Target, the DNA mismatch endonuclease Vsr from Actinomycetes: MSARMSRQHRRDTSPELALRRALHRRGLRYRVDATLPGIPRRRADVLFPRARLVVFVDGCFWHACPLHATQPAANGEWWRAKLEANVARDRDTDARLTASGWRVLRFWEHADMEAAAGAVETAWLAGRE

Starting design, a 63-residue minibinder: SETEKQIRISKELFREARSDHRKFKAMVREAGGSEEQLRLGRRQLRKKMGWARLLLRDFLAQL

This is the structural model for those sequences.
């Protein structure tokens, strides 16, 4: 309880929390910030083990979203390399999970989280038989 | 040992995320970025640092 407070509190941001609340209202049970199956150094925002479903909420700035299109005065080659590495890492994660029989859903943090929860529920039902 | 190797990797991941956080903040401020841009970018970096801290904690507990 107390040990999770500082980390859980800081990681429960508005987009992730909005998604989790919408999922909870739909009666879905999930794990938060769980280690990815077969990828011990990476984590999911939401994990449904029995449905074999992994969900990510991607930050708009770091995952090639319009945030950095708002023109830093200095063009950061370091930033471009970082963003490219993040995209490559996401693609690698998705491919490895898919090859292991997992379904992966990714949503931008700016997405309509009620609509996202609906998509998650549809995938969850399909994975449950 | 495998545990010691994982601790080294976890420390590297945390240091990298921390350095990325500092560089991001400096760049947004130099570019005249908005508070919204700063808030959104920092959120993801804090999440990555948090995940690296959880990994480090778990492996340190195995020593």
């Amino acid at each position: 309880m107390s040990a999770r407070m500082s980390r859980q509190h800081r990681r429960d941001t508005s987009p992730e929390l909005a998604l989790r609340r919408a999922l909870h209202r739909r009666g879905l049970r999930y794990r938060v910030d769980a280690t990815l199956p077969g990828i011990p150094r990476r984590r999911a925002d939401v994990l449904f083990p029995r449905a074999r479903l992994v969900v990510f909420v991607d930050g708009c700035f770091w995952h090639a979203c319009p945030l950095h299109a708002t023109q830093p005065a200095a063009n950061g080659e370091w930033w471009r390399a970082k963003l490219e590495a993040n995209v490559a890492r996401d693609r690698d994660t998705d491919a490895r999970l898919t090859a292991s029989g997992w379904r992966v859903l990714r949503f931008w943090e700016h997405a309509d989280m009620e609509a996202a929860a609906g998509a998650v529920e549809t995938a969850w039902l399909a994975g449950r038989e | 040992s495998e545990t010691e190797k994982q601790i080294r990797i976890s420390k590297e991941l945390f240091r990298e995320a921390r350095s990325d956080h500092r560089k991001f903040k400096a760049m947004v401020r130099e570019a005249g970025g908005s508070e919204e841009q700063l808030r959104l970018g920092r959120r993801q970096l804090r999440k990555k640092m948090g995940w690296a801290r959880l990994l480090l904690r778990d492996f340190l507990a195995q020593l």

The site on Vsr combined an aromatic patch (Phe61, Trp62, Trp78, Trp79) with basic residues (Arg41, Arg43, Lys82) and acidic ones (Glu16, Asp33, Asp45, Glu109). The binder lay across it with two helices. All structures and outcomes described here are model predictions, and none was tested by experiment.

The first candidate carried K48A in helix 2, where the lysine only grazed target Asn86. It scored below the starting design, which remained the incumbent. The variant could not be placed reliably on the target, and so faint an original contact did not explain the loss.

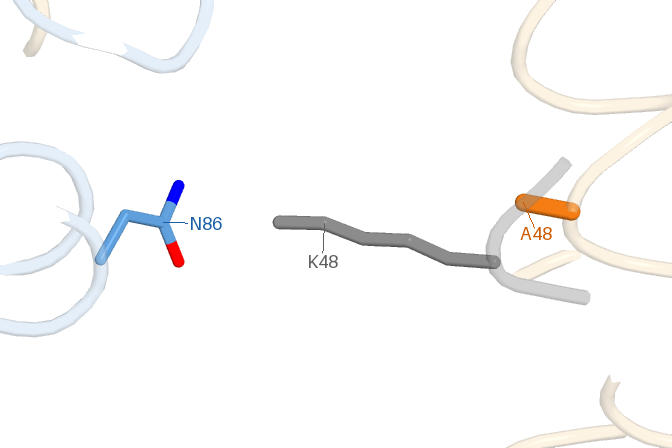
K48A overlaid on the earlier pose near target Asn86, with the old side chain in gray, the new one in orange and the target in blue. Here and below, any dashes link polar atoms that lie close in one sampled model; some don't hold up in repeat predictions, and the text doesn't count them.

D20P replaced a helix 1 aspartate that lay against target Lys82 and formed a salt bridge with it. Predicted binding was reduced, and no dependable pose emerged. Proline removes the charge and lacks the backbone NH that a helix uses for hydrogen bonding, so either effect could have contributed.

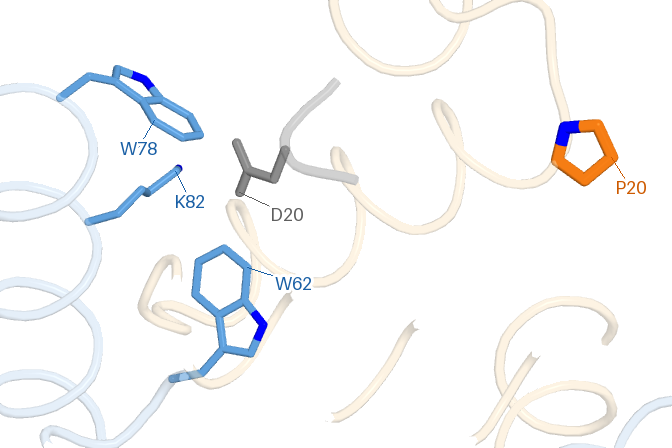
D20P overlaid on the earlier pose, with target Trp62, Trp78 and Lys82.

L55D put an acid in place of a helix 2 leucine that rested on target Arg41. The candidate scored far above the starting design and became the incumbent. Asp55 kept the Arg41 contact and added a salt bridge to target Arg43. Nearby, binder Leu54 gained a backbone hydrogen bond with target Arg43, and binder Phe59 settled against target Arg41. A carboxylate probably suited this pair of arginines better than a hydrocarbon did.

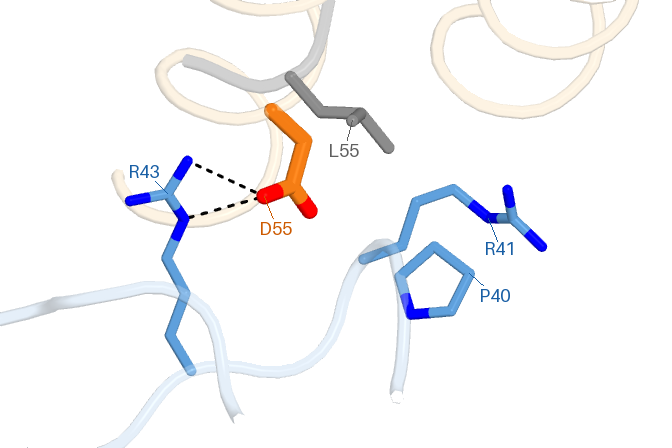
L55D with target Pro40, Arg41 and Arg43.

In helix 1, F24L exchanged the ring that sat against target Phe61 and Trp79 for a smaller aliphatic group. It ranked far lower than the incumbent. With the binding mode now uncertain, the likely reading was that hydrophobicity alone could not replace a broad, flat ring among the target's aromatics.

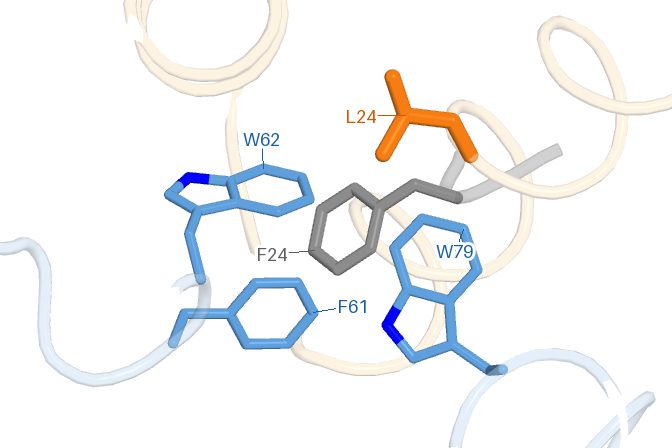
F24L with target Phe61, Trp62 and Trp79.

K23I altered the neighbouring binder lysine, which lay along target Trp78. The substitution was predicted to diminish binding sharply, and it gave no trustworthy placement. A long, flexible lysine can stretch across an indole ring and bring its charge near the aromatic face, which the short, branched isoleucine presumably could not imitate.

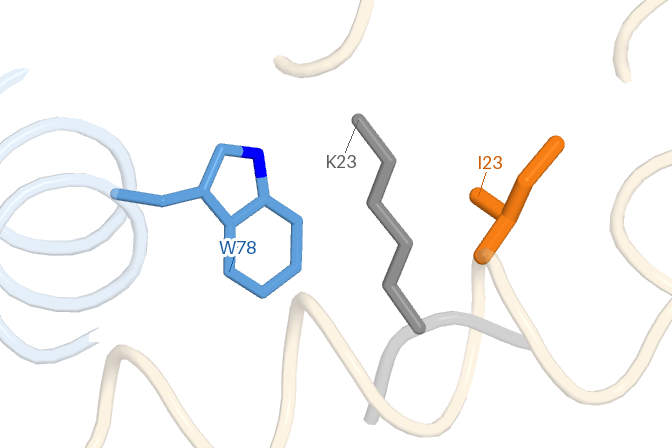
K23I overlaid on the earlier pose, with target Trp78.

L13D changed a helix 1 leucine that made only marginal contact with target Arg41. Predicted binding improved, and the substitution was carried forward alongside L55D. Asp13 formed a salt bridge with that arginine, while binder Met27 picked up a contact with target Asn75. Charge pairing at the basic part of the site again seemed the likely cause.

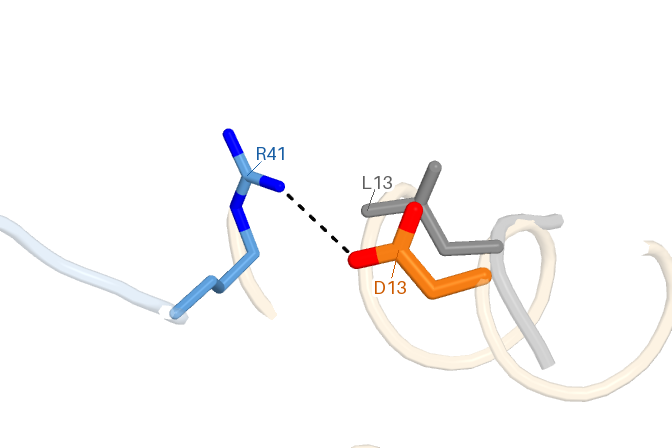
L13D with target Arg41.

E4R reversed a charge early in helix 1, at a position with no persistent target contact. Predicted binding was essentially unchanged, and the incumbent stayed. The arginine found no steady partner either, consistent with a position outside the interface.

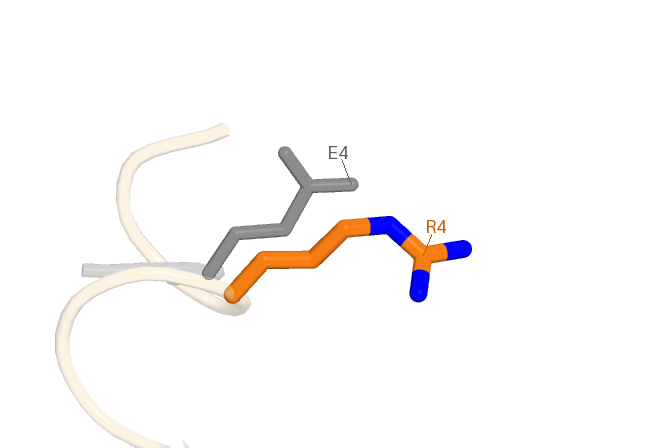
E4R, with no target residue close enough to be drawn.

W51H shrank a helix 2 tryptophan that hydrogen-bonded to target Asp33 and covered target Asp33, Arg43, Ala44 and Asp45. The candidate ranked about level with the incumbent and was not kept. His51 retained the hydrogen bond and the Arg43 contact, suggesting that these mattered more than the full spread of the indole.

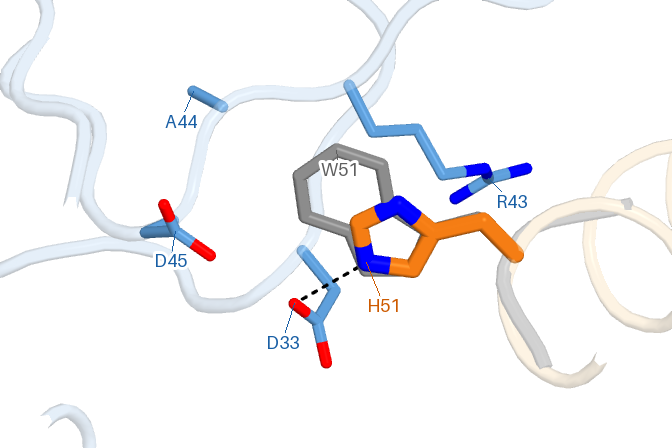
W51H with target Asp33, Arg43, Ala44 and Asp45.

Q44H replaced a helix 2 glutamine that touched target Gly59 and Trp62 and hydrogen-bonded to the Gly59 backbone. It scored on a par with the incumbent, which was retained. His44 preserved those interactions and added packing and a hydrogen bond with target His63, while binder Met27 lost target Asn75. The extra contacts brought no evident net benefit.

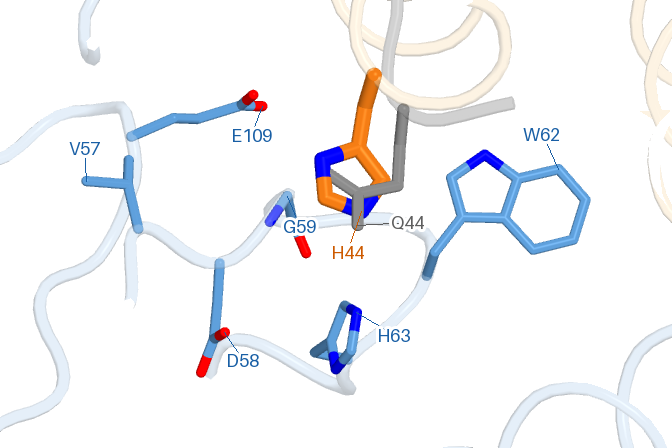
Q44H with target Gly59, Trp62, His63 and their neighbours.

K48R returned to binder Lys48, which by then hydrogen-bonded to target Asn86. Predicted binding stayed about the same, and lysine was kept. Arg48 gave up that bond and sat near the like charge of target Arg89. Taken with the alanine result, this hinted that a long, basic side chain mattered more than the particular hydrogen bond.

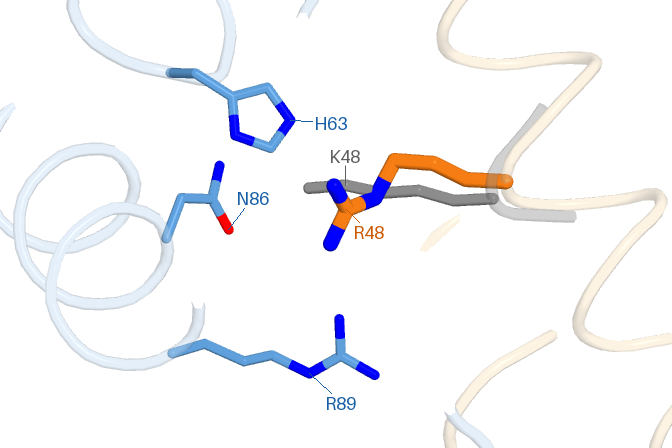
K48R with target His63, Asn86 and Arg89.

L54V shortened a helix 2 leucine that met target Arg43 through both packing and a backbone hydrogen bond. The candidate scored far below the incumbent, and its position on the target was uncertain. Valine has less reach and is less favourable in a helix, either of which might have unsettled this contact.

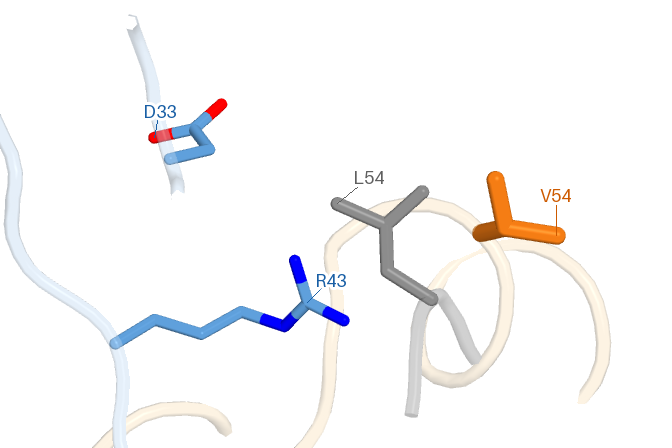
L54V overlaid on the earlier pose, with target Asp33 and Arg43.

I9L swapped a helix 1 isoleucine, which leaned on target Arg41, for its isomer. It ranked higher and became the incumbent. Leu9 touched the same arginine, so the contacts did not explain the gain, although leucine's greater helix propensity may have helped.

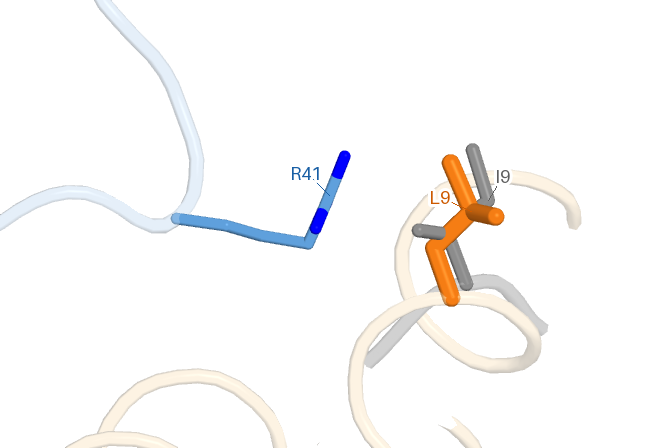
I9L with target Arg41.

L45F enlarged a helix 2 leucine that had touched target Trp62 in the starting design but had no steady partner in the incumbent. The substitution was predicted to boost binding and was adopted. Phe45 reached both Trp62 and Trp79 of the target, probably filling out the aromatic cluster. Binder Gln37 gained a hydrogen bond to target Thr70, and binder Lys48 came against target Trp62 and near Arg89. Binder Met27 and Gln44 lost contact with target Trp78 and Gly59, respectively.

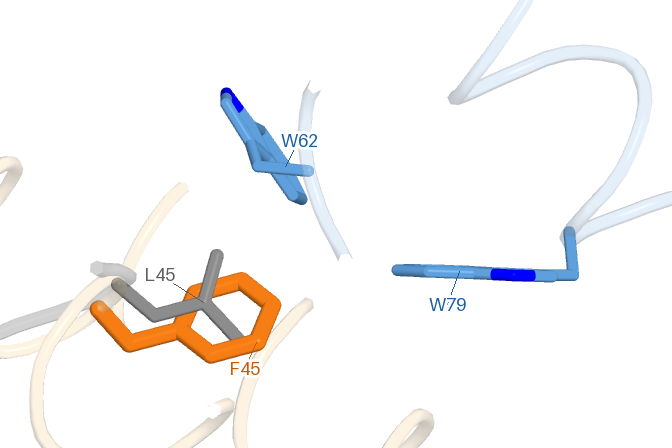
L45F with target Trp62 and Trp79.

Q44S trimmed binder Gln44, whose remaining partner was target Trp62. The candidate scored about even with the incumbent and was set aside. Ser44 only brushed target Gly59 and Trp62, binder Gln37 lost its bond to target Thr70, and binder Lys48 no longer sat near target Arg89. Since histidine had also been tolerated, position 44 appeared undemanding.

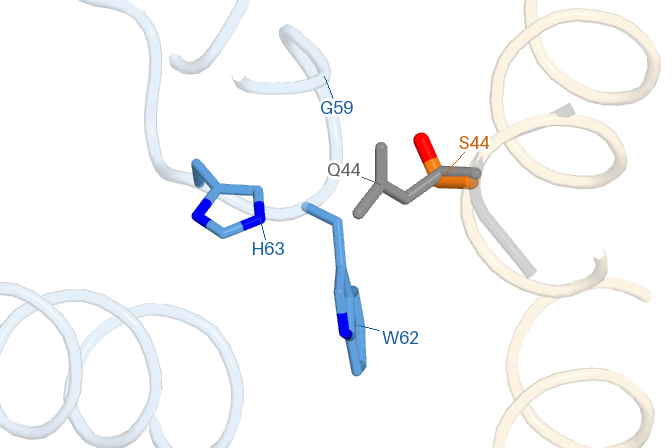
Q44S with target Gly59, Trp62 and His63.

K47T replaced a helix 2 lysine that formed salt bridges with target Glu16 and Asp45 and a hydrogen bond to the backbone of target Val57. It ranked lower than the incumbent. Thr47 scarcely reached target Glu16, and binder Gln37 and Leu40 both lost contact with target Phe61. Threonine apparently lacked the length and charge to serve this acidic spot.

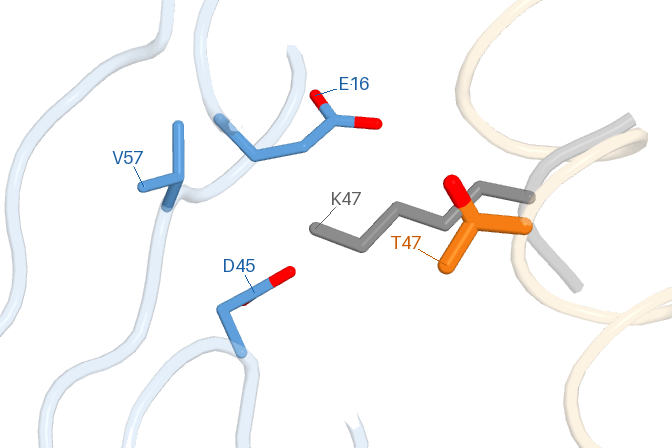
K47T with target Glu16, Asp45 and Val57.

R43A truncated the binder's own Arg43, in helix 2, which lay against target Pro15 and paired with target Glu109. Predicted binding was greatly reduced. Ala43 had no stable partner, and among other shifts, binder Leu40 moved from target Phe61 to Glu109 and binder Gln37 released target Thr70. A new backbone hydrogen bond between binder Leu9 and target Arg41 seemingly could not offset the lost salt bridge and packing.

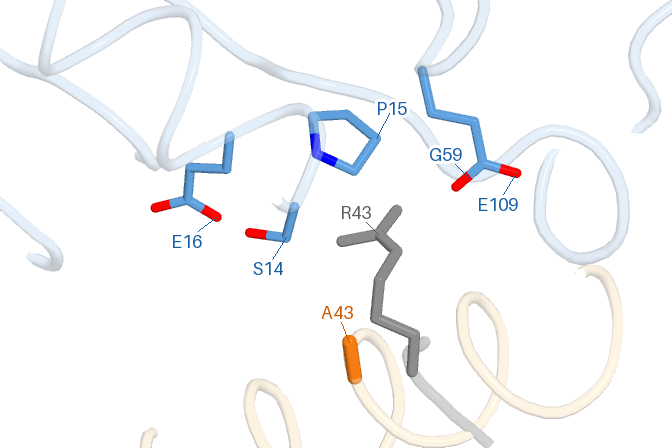
Binder substitution R43A with target Pro15, Glu109 and nearby residues.

D55S placed a small, neutral side chain where binder Asp55 touched target Arg41 and formed a salt bridge with target Arg43. The candidate ranked far lower and yielded no reliable pose. With both leucine and serine faring much worse than aspartate, the negative charge, more than polarity alone, was probably what counted here.

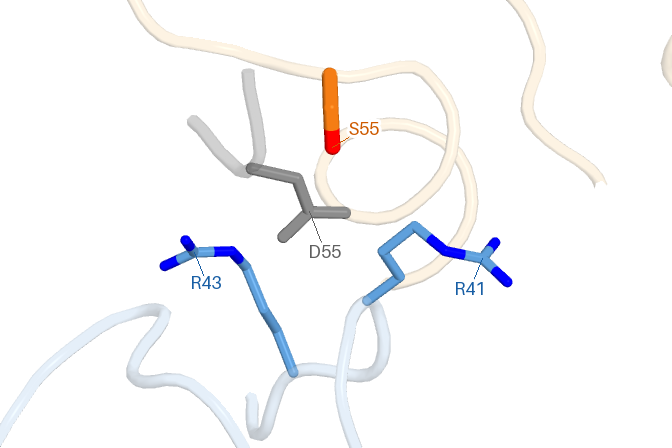
D55S overlaid on the earlier pose, with target Arg41 and Arg43.

The best design overall combined I9L, L13D, L45F and L55D. It scored far above the starting design, and its interface was predicted with confidence.

Final sequence: SETEKQIRLSKEDFREARSDHRKFKAMVREAGGSEEQLRLGRRQFRKKMGWARLDLRDFLAQL

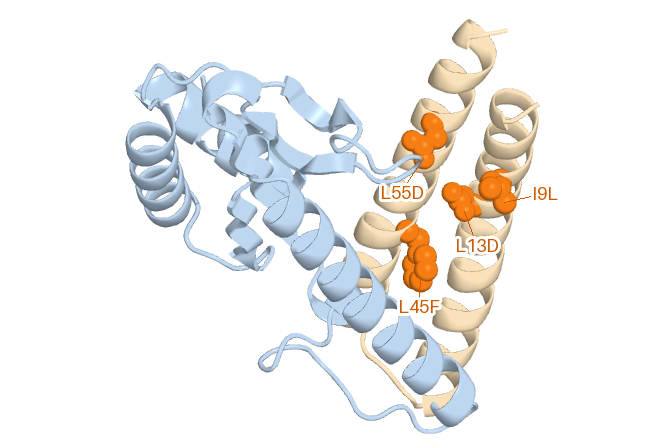
The whole final complex, with the target in pale blue, the binder in pale orange and the side chains that differ from the start as orange spheres.

Against Vsr, the predictions favored a binder that matched each part of the site in kind. Target Arg41 and Arg43 were best met by aspartates at binder positions 13 and 55, with leucines at 9 and 54 beside them. The aromatic patch favored phenylalanines at binder positions 24 and 45, and a lysine at 23 along target Trp78. The target's acids favored long, basic side chains: binder Arg43 for target Glu109, and binder Lys47 for target Glu16 and Asp45. Binder positions 4, 44 and 51 tolerated the replacements tried, and 48 accepted lysine or arginine. The predictions argued against removing these salt bridges, using leucine at 24 or 45, placing β-branched residues at 9, 23 or 54, cutting 48 back to alanine, or putting proline into the helix at 20.